Mutations in a minibinder against bacterial DNA-deoxyinosine glycosylase

The target is a bacterial DNA-deoxyinosine glycosylase.

Target sequence: MSTVRSFPPLAAPDATRLILGSMPGRRSLAQVQYYAHPHNAFWKIMGDLLGFDPQTAYERRCEALGAARVALWDVMATCIRPSSLDADIVEDSIVPNDLAGFLTGHPQIGAIYFNGAKAEHSFLRHVLPALNDTQRTIPRHRLPSTSPAHAGMRFEDKLARWREALTAGSAG

Starting binder sequence: SFRRELERVLERAADSDPREVVREFLRISARYLAEHGDDPEIRRAVERALRYAREYLRRGDEESYENAIEAVYEVLDDI

Predicted starting complex, target first:
């Protein structure tokens, strides 16, 4: 049986921004850590944007996100993934996380950021129909995936896109 | 080695035409299977990578490219 289960959210009660992936990769599930693949750019990008050393311990990196009021989760709670590839996910098997309930419990979240197109697509298909009218108005932004599979974009270009999106809402 | 050949292509991917990247993966992987491929798990991962590589060459879009690259990283994780 190839059912995989994503992690609980990492979120302080006062989070103002939510970053969503689709389903953790093989290394992340094995280590029980968000974005654990050594070639995933997520922690390098966030370290640059938020001012922490991406080589510090995982728990310290998570604390830095919380201090910056950034929450992490994934769109999918469970799915059948016969291989370790997201391309092989059985679409009809996807059970989404309760993001409507999560957004209700974190009312300061004012922007949602998708780590890649697959997260955005899954959100639009499986989550958006369950959101209330207010939740549907929360601005949504797709960012270039931090996955090493997103191989056609250089790190500096990914960083620039993430920086632009995550700083655009703070015009002050 | 097979690992090093794959890694060299991935290192150049951001600066290369995606079609050429994928053709090189096809060539390297097909040679591996013709000459080796004794480990069933590695063979299965390589065959999956070949399938996604061919799909990219048919579709030519970003999604199929990412699927092919992801499958190559799965091969690297298994070897």
């Amino acid at each position: 049986m190839s059912t995989v289960r994503s992690f609980p959210p990492l979120a302080a009660p006062d989070a103002t921004r939510l970053i969503l992936g689709s389903m953790p990769g093989r290394r992340s599930l094995a280590q029980v850590q968000y974005y654990a693949h050594p070639h995933n750019a997520f922690w390098k990008i966030m370290g640059d944007l938020l001012g922490f050393d991406p080589q510090t311990a995982y728990e310290r990196r998570c604390e830095a996100l919380g201090a910056a009021r950034v929450a992490l989760w994934d769109v999918m709670a469970t799915c059948i993934r016969p291989s370790s590839l997201d391309a092989d996910i059985v679409e009809d098997s996807i059970v989404p996380n309760d993001l409507a309930g999560f957004l209700t419990g974190h009312p300061q979240i004012g922007a949602i950021y998708f780590n890649g197109a697959k997260a955005e697509h899954s959100f639009l298909r499986h989550v958006l129909p369950a959101l209330n009218d207010t939740q549907r108005t929360i601005p949504r932004h797709r960012l270039p995936s931090t996955s090493p599979a997103h191989a056609g974009m250089r790190f500096e270009d990914k960083l620039a896109r993430w920086r632009e999106a995550l700083t655009a809402g703070s015009a002050g | 080695s097979f690992r090093r050949e794959l890694e060299r292509v991935l290192e150049r991917a951001a600066d290369s035409d995606p079609r050429e990247v994928v053709r090189e993966f096809l060539r390297i992987s097909a040679r591996y299977l013709a000459e080796h491929g004794d480990d069933p798990e590695i063979r299965r991962a390589v065959e999956r990578a070949l399938r996604y590589a061919r799909e990219y060459l048919r579709r030519g879009d970003e999604e199929s490219y990412e699927n092919a690259i992801e499958a190559v990283y799965e091969v690297l994780d298994d070897i």

All structures and binding outcomes described here are computed predictions, with no affinity measurements behind them.

Step 1 applies E70D/E74Y to helix 4 of the starting design, and predicted engagement with the target weakens. The shorter Asp70 loses the hydrogen bond from Glu70 to the backbone of target Asp86. Tyr74 gives up a hydrogen bond to target Ser84 but forms others to Arg26 and the Ser83 backbone. Either mutation could be responsible, and the starting design remains the current lead.

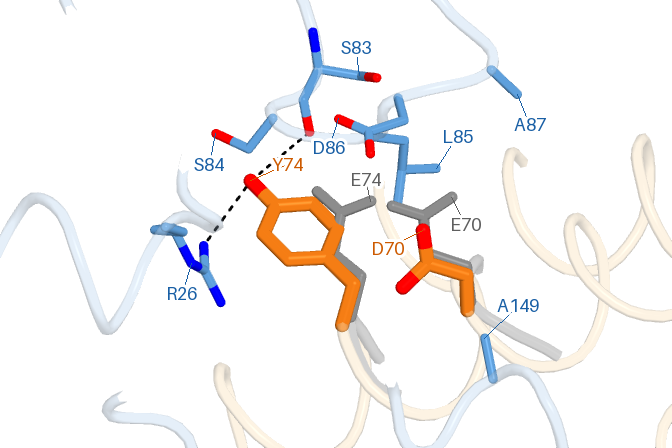
E70D/E74Y near target Arg26, Ser84, Leu85 and Asp86, with old side chains gray, new ones orange and target residues blue. Throughout, dashed lines are the polar contacts of just the one model drawn; only those that persist from model to model count as bonds in the text.

In step 2, the A14F/E74Y variant is predicted to bind much worse. The binder's loop residue Ala14 normally lies against target Arg154 and makes a backbone hydrogen bond with Ala151. A phenyl ring may crowd this spot, but the variant has no reliable modelled position on the target, so the cause is uncertain.

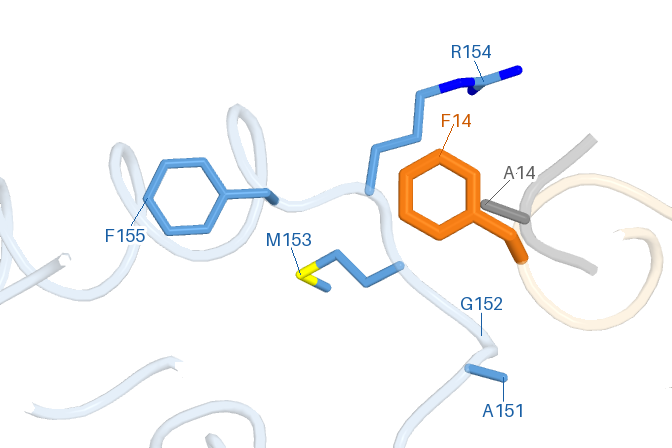
A14F beside target Ala151, Gly152, Met153 and Arg154.

Step 3, E41R in helix 3, leaves the binder's predicted affinity on par with the current lead. Neither side chain touches the target consistently, which may be why reversing the charge matters little. Binder Glu74 gains a salt bridge to target Arg26, but the mutation is not kept.

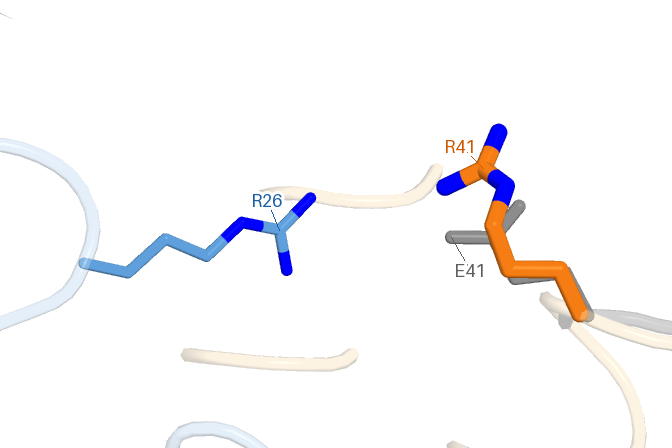
E41R, with target Arg26.

With D77R in step 4, predicted engagement falls sharply. Asp77 in helix 4 forms a salt bridge with target Arg27, whereas Arg77 puts a positive charge next to target Arg26. The binder's neighboring Asp78 also loses its bridge to Arg26. This pair of arginines appears to need acidic partners.

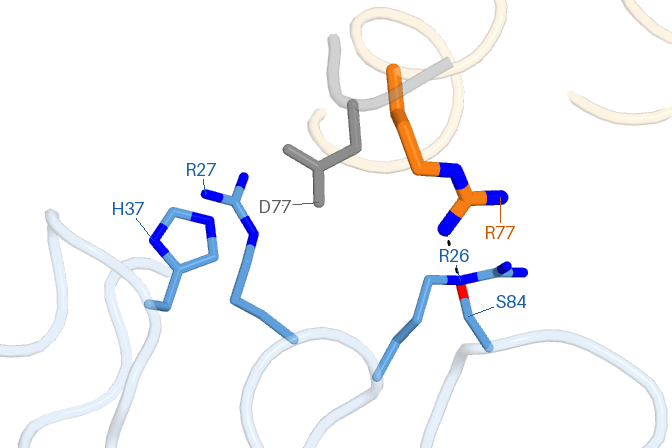
D77R near target Arg26 and Arg27.

The N67L/D77N variant of step 5 is expected to bind far worse. It replaces Asn67, which rests on target Ala87, and removes the charge that pairs with target Arg27. The lost charge is a plausible cause, though both mutations arrive together and the model cannot place the variant with confidence.

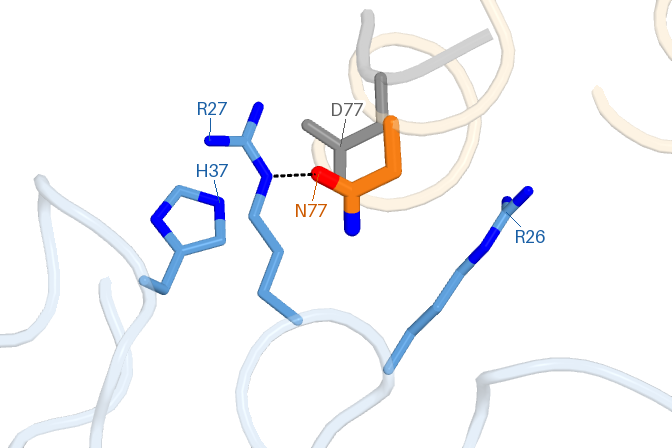
D77N near target Arg26, Arg27 and His37.

Step 6, E70V/A71W, is predicted to give a much looser binder than the current lead. Both original residues lie against target Leu85. Valine cannot make the side-chain hydrogen bond of Glu70, and tryptophan needs far more room than alanine, but no dependable complex emerges to test either explanation.

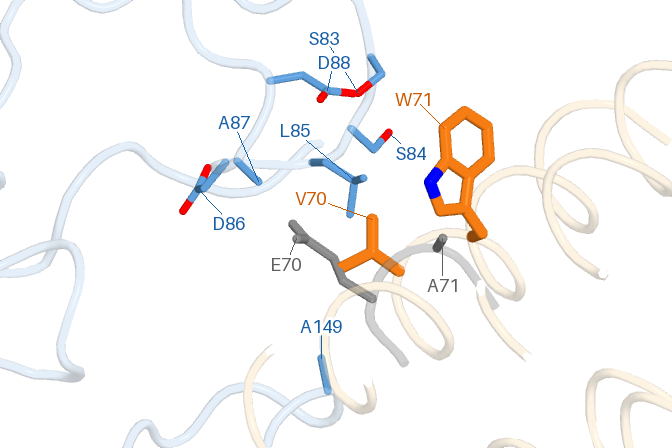
E70V/A71W beside target Leu85, Asp86 and Ala87.

In step 7, Y73Q/D77L is predicted to reduce engagement greatly. Tyr73 in helix 4 covers target His37 and Pro148. Gln73 keeps Pro148 and hydrogen-bonds to its backbone, but leaves His37. Leu77 touches target Arg26 without replacing the salt bridge to Arg27. New contacts elsewhere apparently do not offset losing both the ring and the charge.

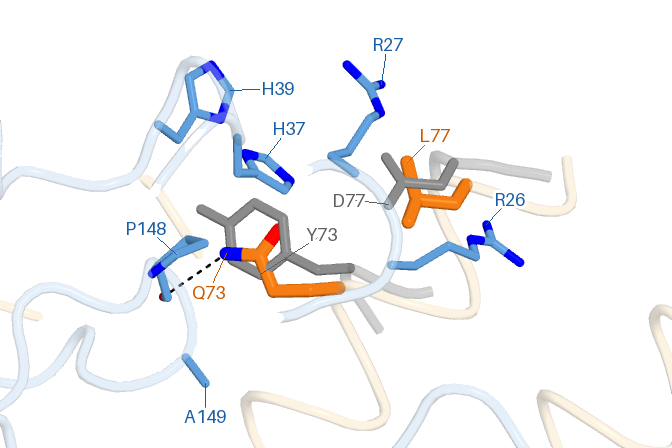
Y73Q/D77L near target Arg26, Arg27, His37 and Pro148.

Step 8 introduces Y52V/Y73D, which is predicted to bind worse. Tyr52 in helix 3 spans target Leu85, Ala87 and Asp88 and hydrogen-bonds to the last, while Val52 reaches only Ala87. Asp73 trades contact with target His37 for a hydrogen bond to His39. Salt bridges form elsewhere, but the binder's hydrogen bonds to target Ala151 and His150 disappear. The tyrosines seem useful, although their contributions cannot be separated.

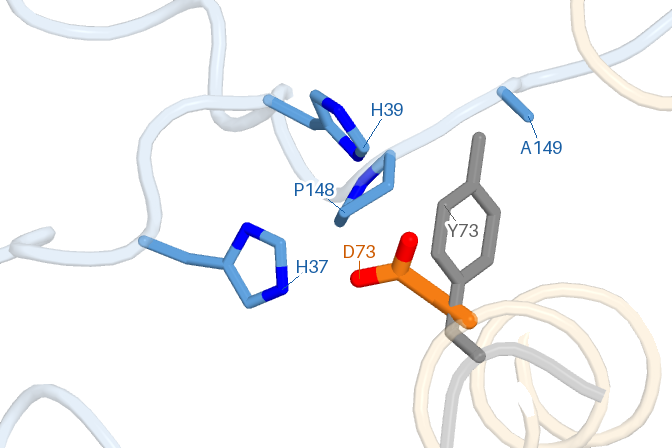
Y73D near target His37, His39 and Pro148.

A71Y in step 9 makes modelled binding much looser. Tyr71 still touches target Leu85 and adds a hydrogen bond to Asp88. However, binder Arg48 and Tyr52 both lose Leu85, and Glu70 loses its bond to the target Asp86 backbone. The large ring seems to disrupt a close fit that alanine permits.

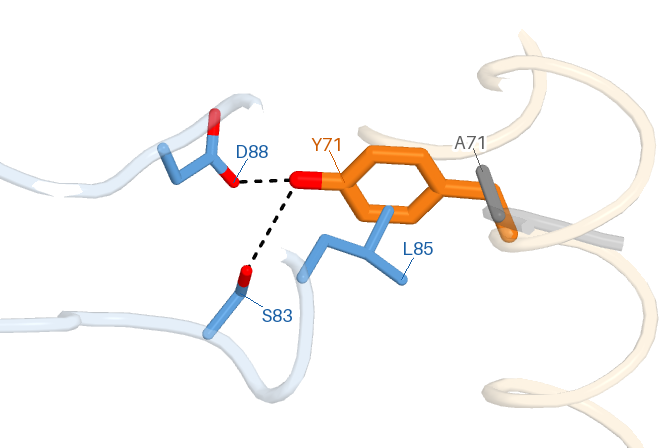
A71Y near target Ser83, Leu85 and Asp88.

With A13V/A14L in step 10, computed engagement declines. Val13, at the end of helix 1, sits more fully on target Ala151 than alanine does. Leu14 contacts target Gly152, Met153 and Arg154 but lacks the backbone hydrogen bond to Ala151. That bond may be worth more than the added nonpolar contact.

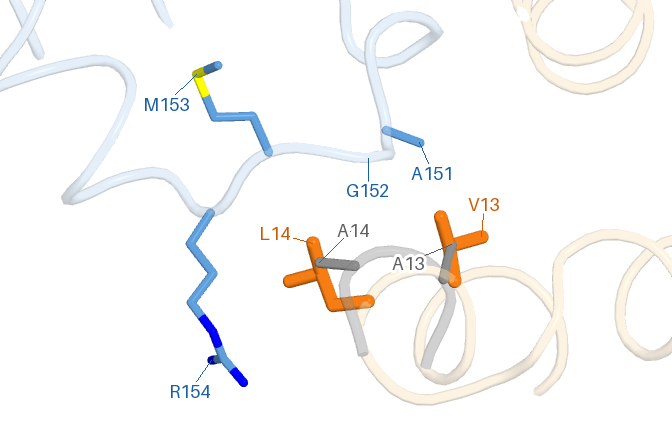
A13V/A14L beside target Ala151, Gly152, Met153 and Arg154.

In step 11, the A71D variant is expected to bind worse. Asp71 stays against target Leu85, placing a charge beside a nonpolar side chain. Binder Arg48 loses target Ser83 and Leu85, and Asn67 loses Ala87, although Glu74 and Asp77 gain bridges to target Arg26. Together with A71Y, this suggests that position 71 should be small and nonpolar.

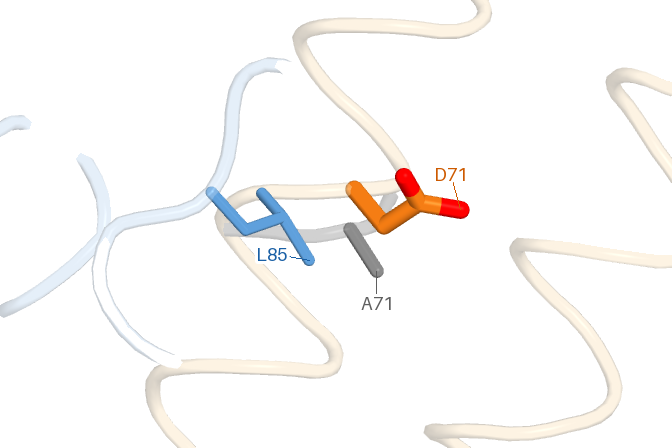
A71D beside target Leu85.

Step 12, E62Q in helix 4, is predicted to leave the binder looser than the current lead. Both side chains only graze target His150, and binder Asp77 gains a salt bridge to target Arg26. These contacts do not explain the decline.

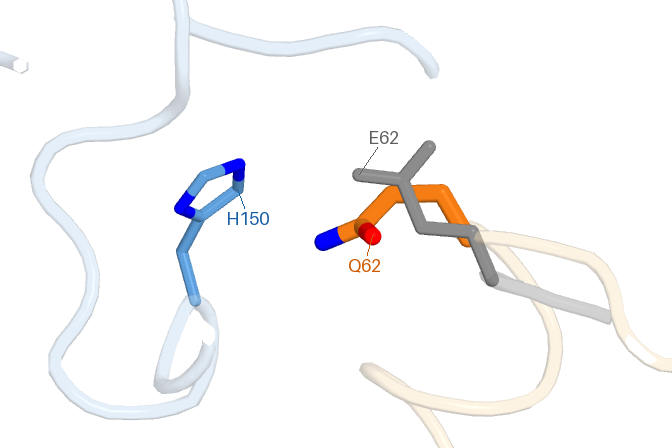
E62Q near target His150.

For R48G/E70R in step 13, predicted engagement drops steeply. Glycine removes the helix 3 side chain that rests on target Ser83 and Leu85, and may also destabilize the helix. Arg70 touches target Leu85 and Ala149 but makes no bond to the Asp86 backbone, and binder Ala71 loses Leu85. Any relief from removing an acid near Asp86 appears to be outweighed.

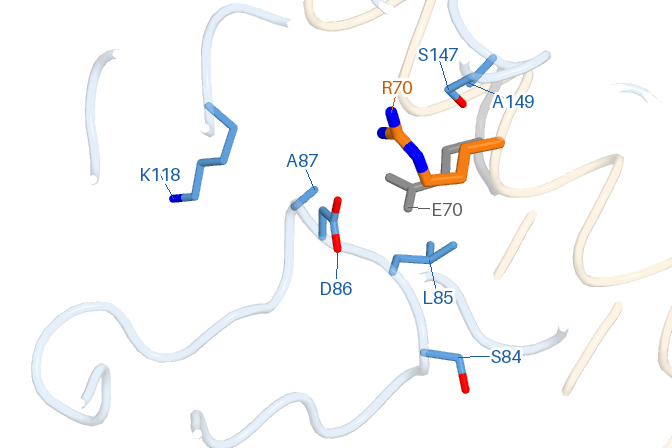
E70R near target Leu85, Asp86 and Ala149.

The E66M variant of step 14 is predicted to bind better. Glu66 in helix 4 both contacts and hydrogen-bonds to target His150, while Met66 keeps only the packing. A flexible, nonpolar side chain may suit the histidine ring and avoid the cost of stripping water from a carboxylate. This variant becomes the current lead.

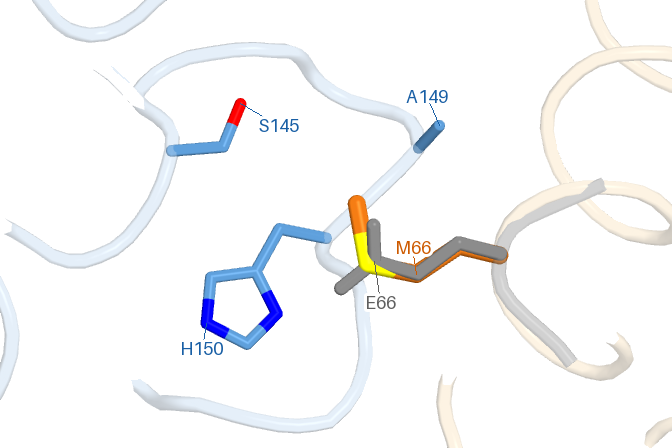
E66M near target Ala149 and His150.

Step 15 adds Y65F/E74D, both in helix 4, and the binder is expected to be tighter than the current lead. Asp74 retains the contact with target Leu85 and the hydrogen bond to Ser84, and adds a salt bridge to Arg26. Phe65, like the tyrosine before it, only brushes the target near Gly152, while binder Arg48 loses target Leu85. The bridge is a plausible source of the gain, but neither mutation is tested alone. Both are carried forward.

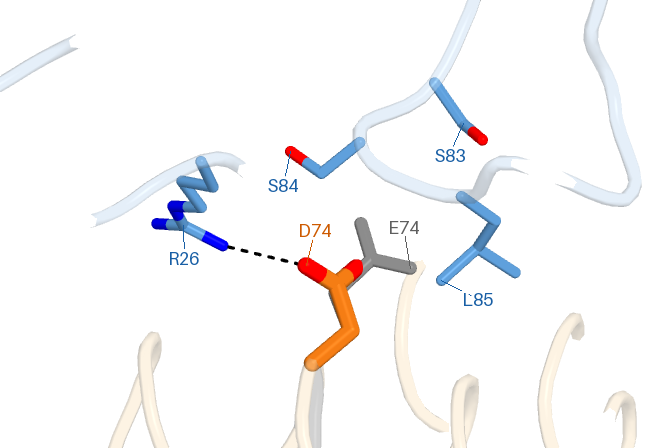
E74D near target Arg26, Ser84 and Leu85.

With D15Y/E70A in step 16, modelled engagement holds steady. In the binder's loop, Tyr15 replaces a salt bridge to target Arg154 with packing against it. Ala70 loses the hydrogen bond to the target Asp86 backbone, but also removes a negative charge near that acid, and binder Arg48 regains target Leu85. Gains and losses may cancel, and the current lead is unchanged.

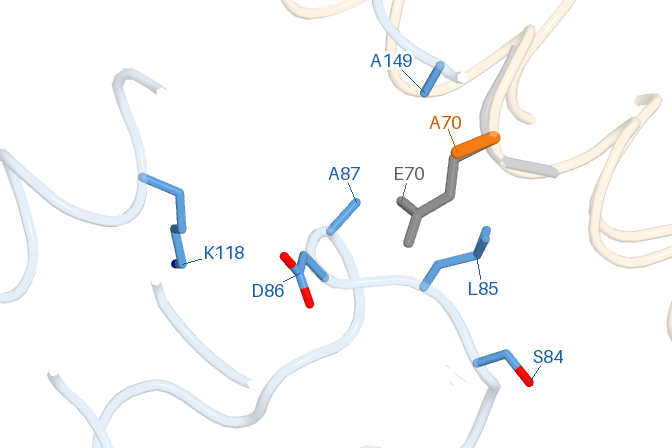
E70A near target Leu85, Asp86 and Ala149.

In step 17, the F25L/E55R variant is predicted to bind better, and it becomes the current lead. Positions 25 in helix 2 and 55 in helix 3 make no persistent contact with the target before or after mutation. An effect on the binder's own packing or charge is possible, but the interface contacts offer no explanation.

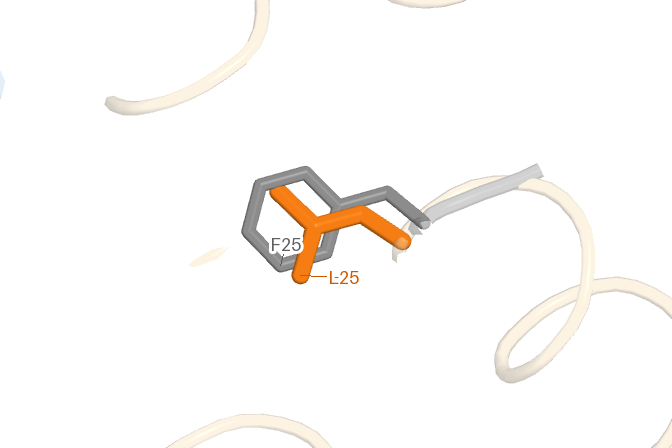
F25L, with no target residue close enough to be drawn.

The best design carries F25L/E55R/Y65F/E66M/E74D. It is predicted to bind far better than the starting design, and its interface is modelled with confidence.

Final binder sequence: SFRRELERVLERAADSDPREVVRELLRISARYLAEHGDDPEIRRAVERALRYARRYLRRGDEESFMNAIEAVYDVLDDI

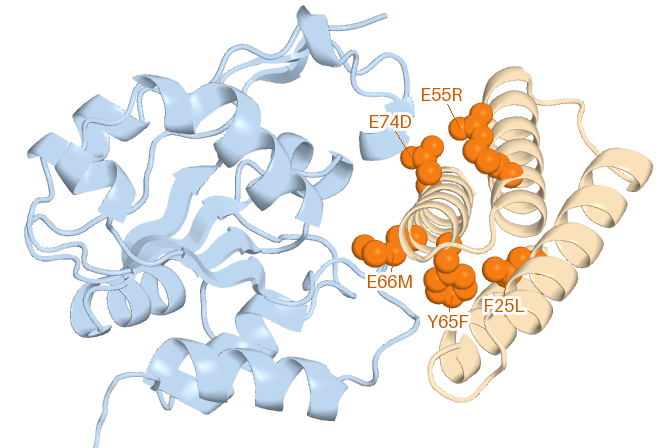
The final complex, with the target pale blue, the binder pale orange and side chains that differ from the start as orange spheres.

The predictions favor a binder whose helix 4 presents acids to target Arg26 and Arg27, here Asp74, Asp77 and Asp78. Every variant that gives up the charge at position 77 fares much worse in the models, although only D77R is tested alone. Around target Leu85, they favor a small, nonpolar Ala71, with binder Tyr52 covering target Leu85, Ala87 and Asp88 and binder Arg48 resting on target Ser83. Glu70 bonds to the target Asp86 backbone, but it and Asp15, which pairs with target Arg154, can be replaced together at little predicted cost.

Along the target's Pro148 to Arg154 loop, the preferred surface is largely nonpolar. In the best design, Tyr73 meets target His37, His39 and Pro148, Met66 meets Ala149 and His150, and Phe65 and Ile69 meet Ala151, while the small Ala14 keeps its backbone hydrogen bond to Ala151. The predictions argue against positive charge at 77, bulk or charge at 71 and glutamine at 62. Less directly, since the evidence comes from paired mutations, they also disfavor enlarging position 14 or replacing Arg48, Tyr52 or Tyr73 with smaller residues.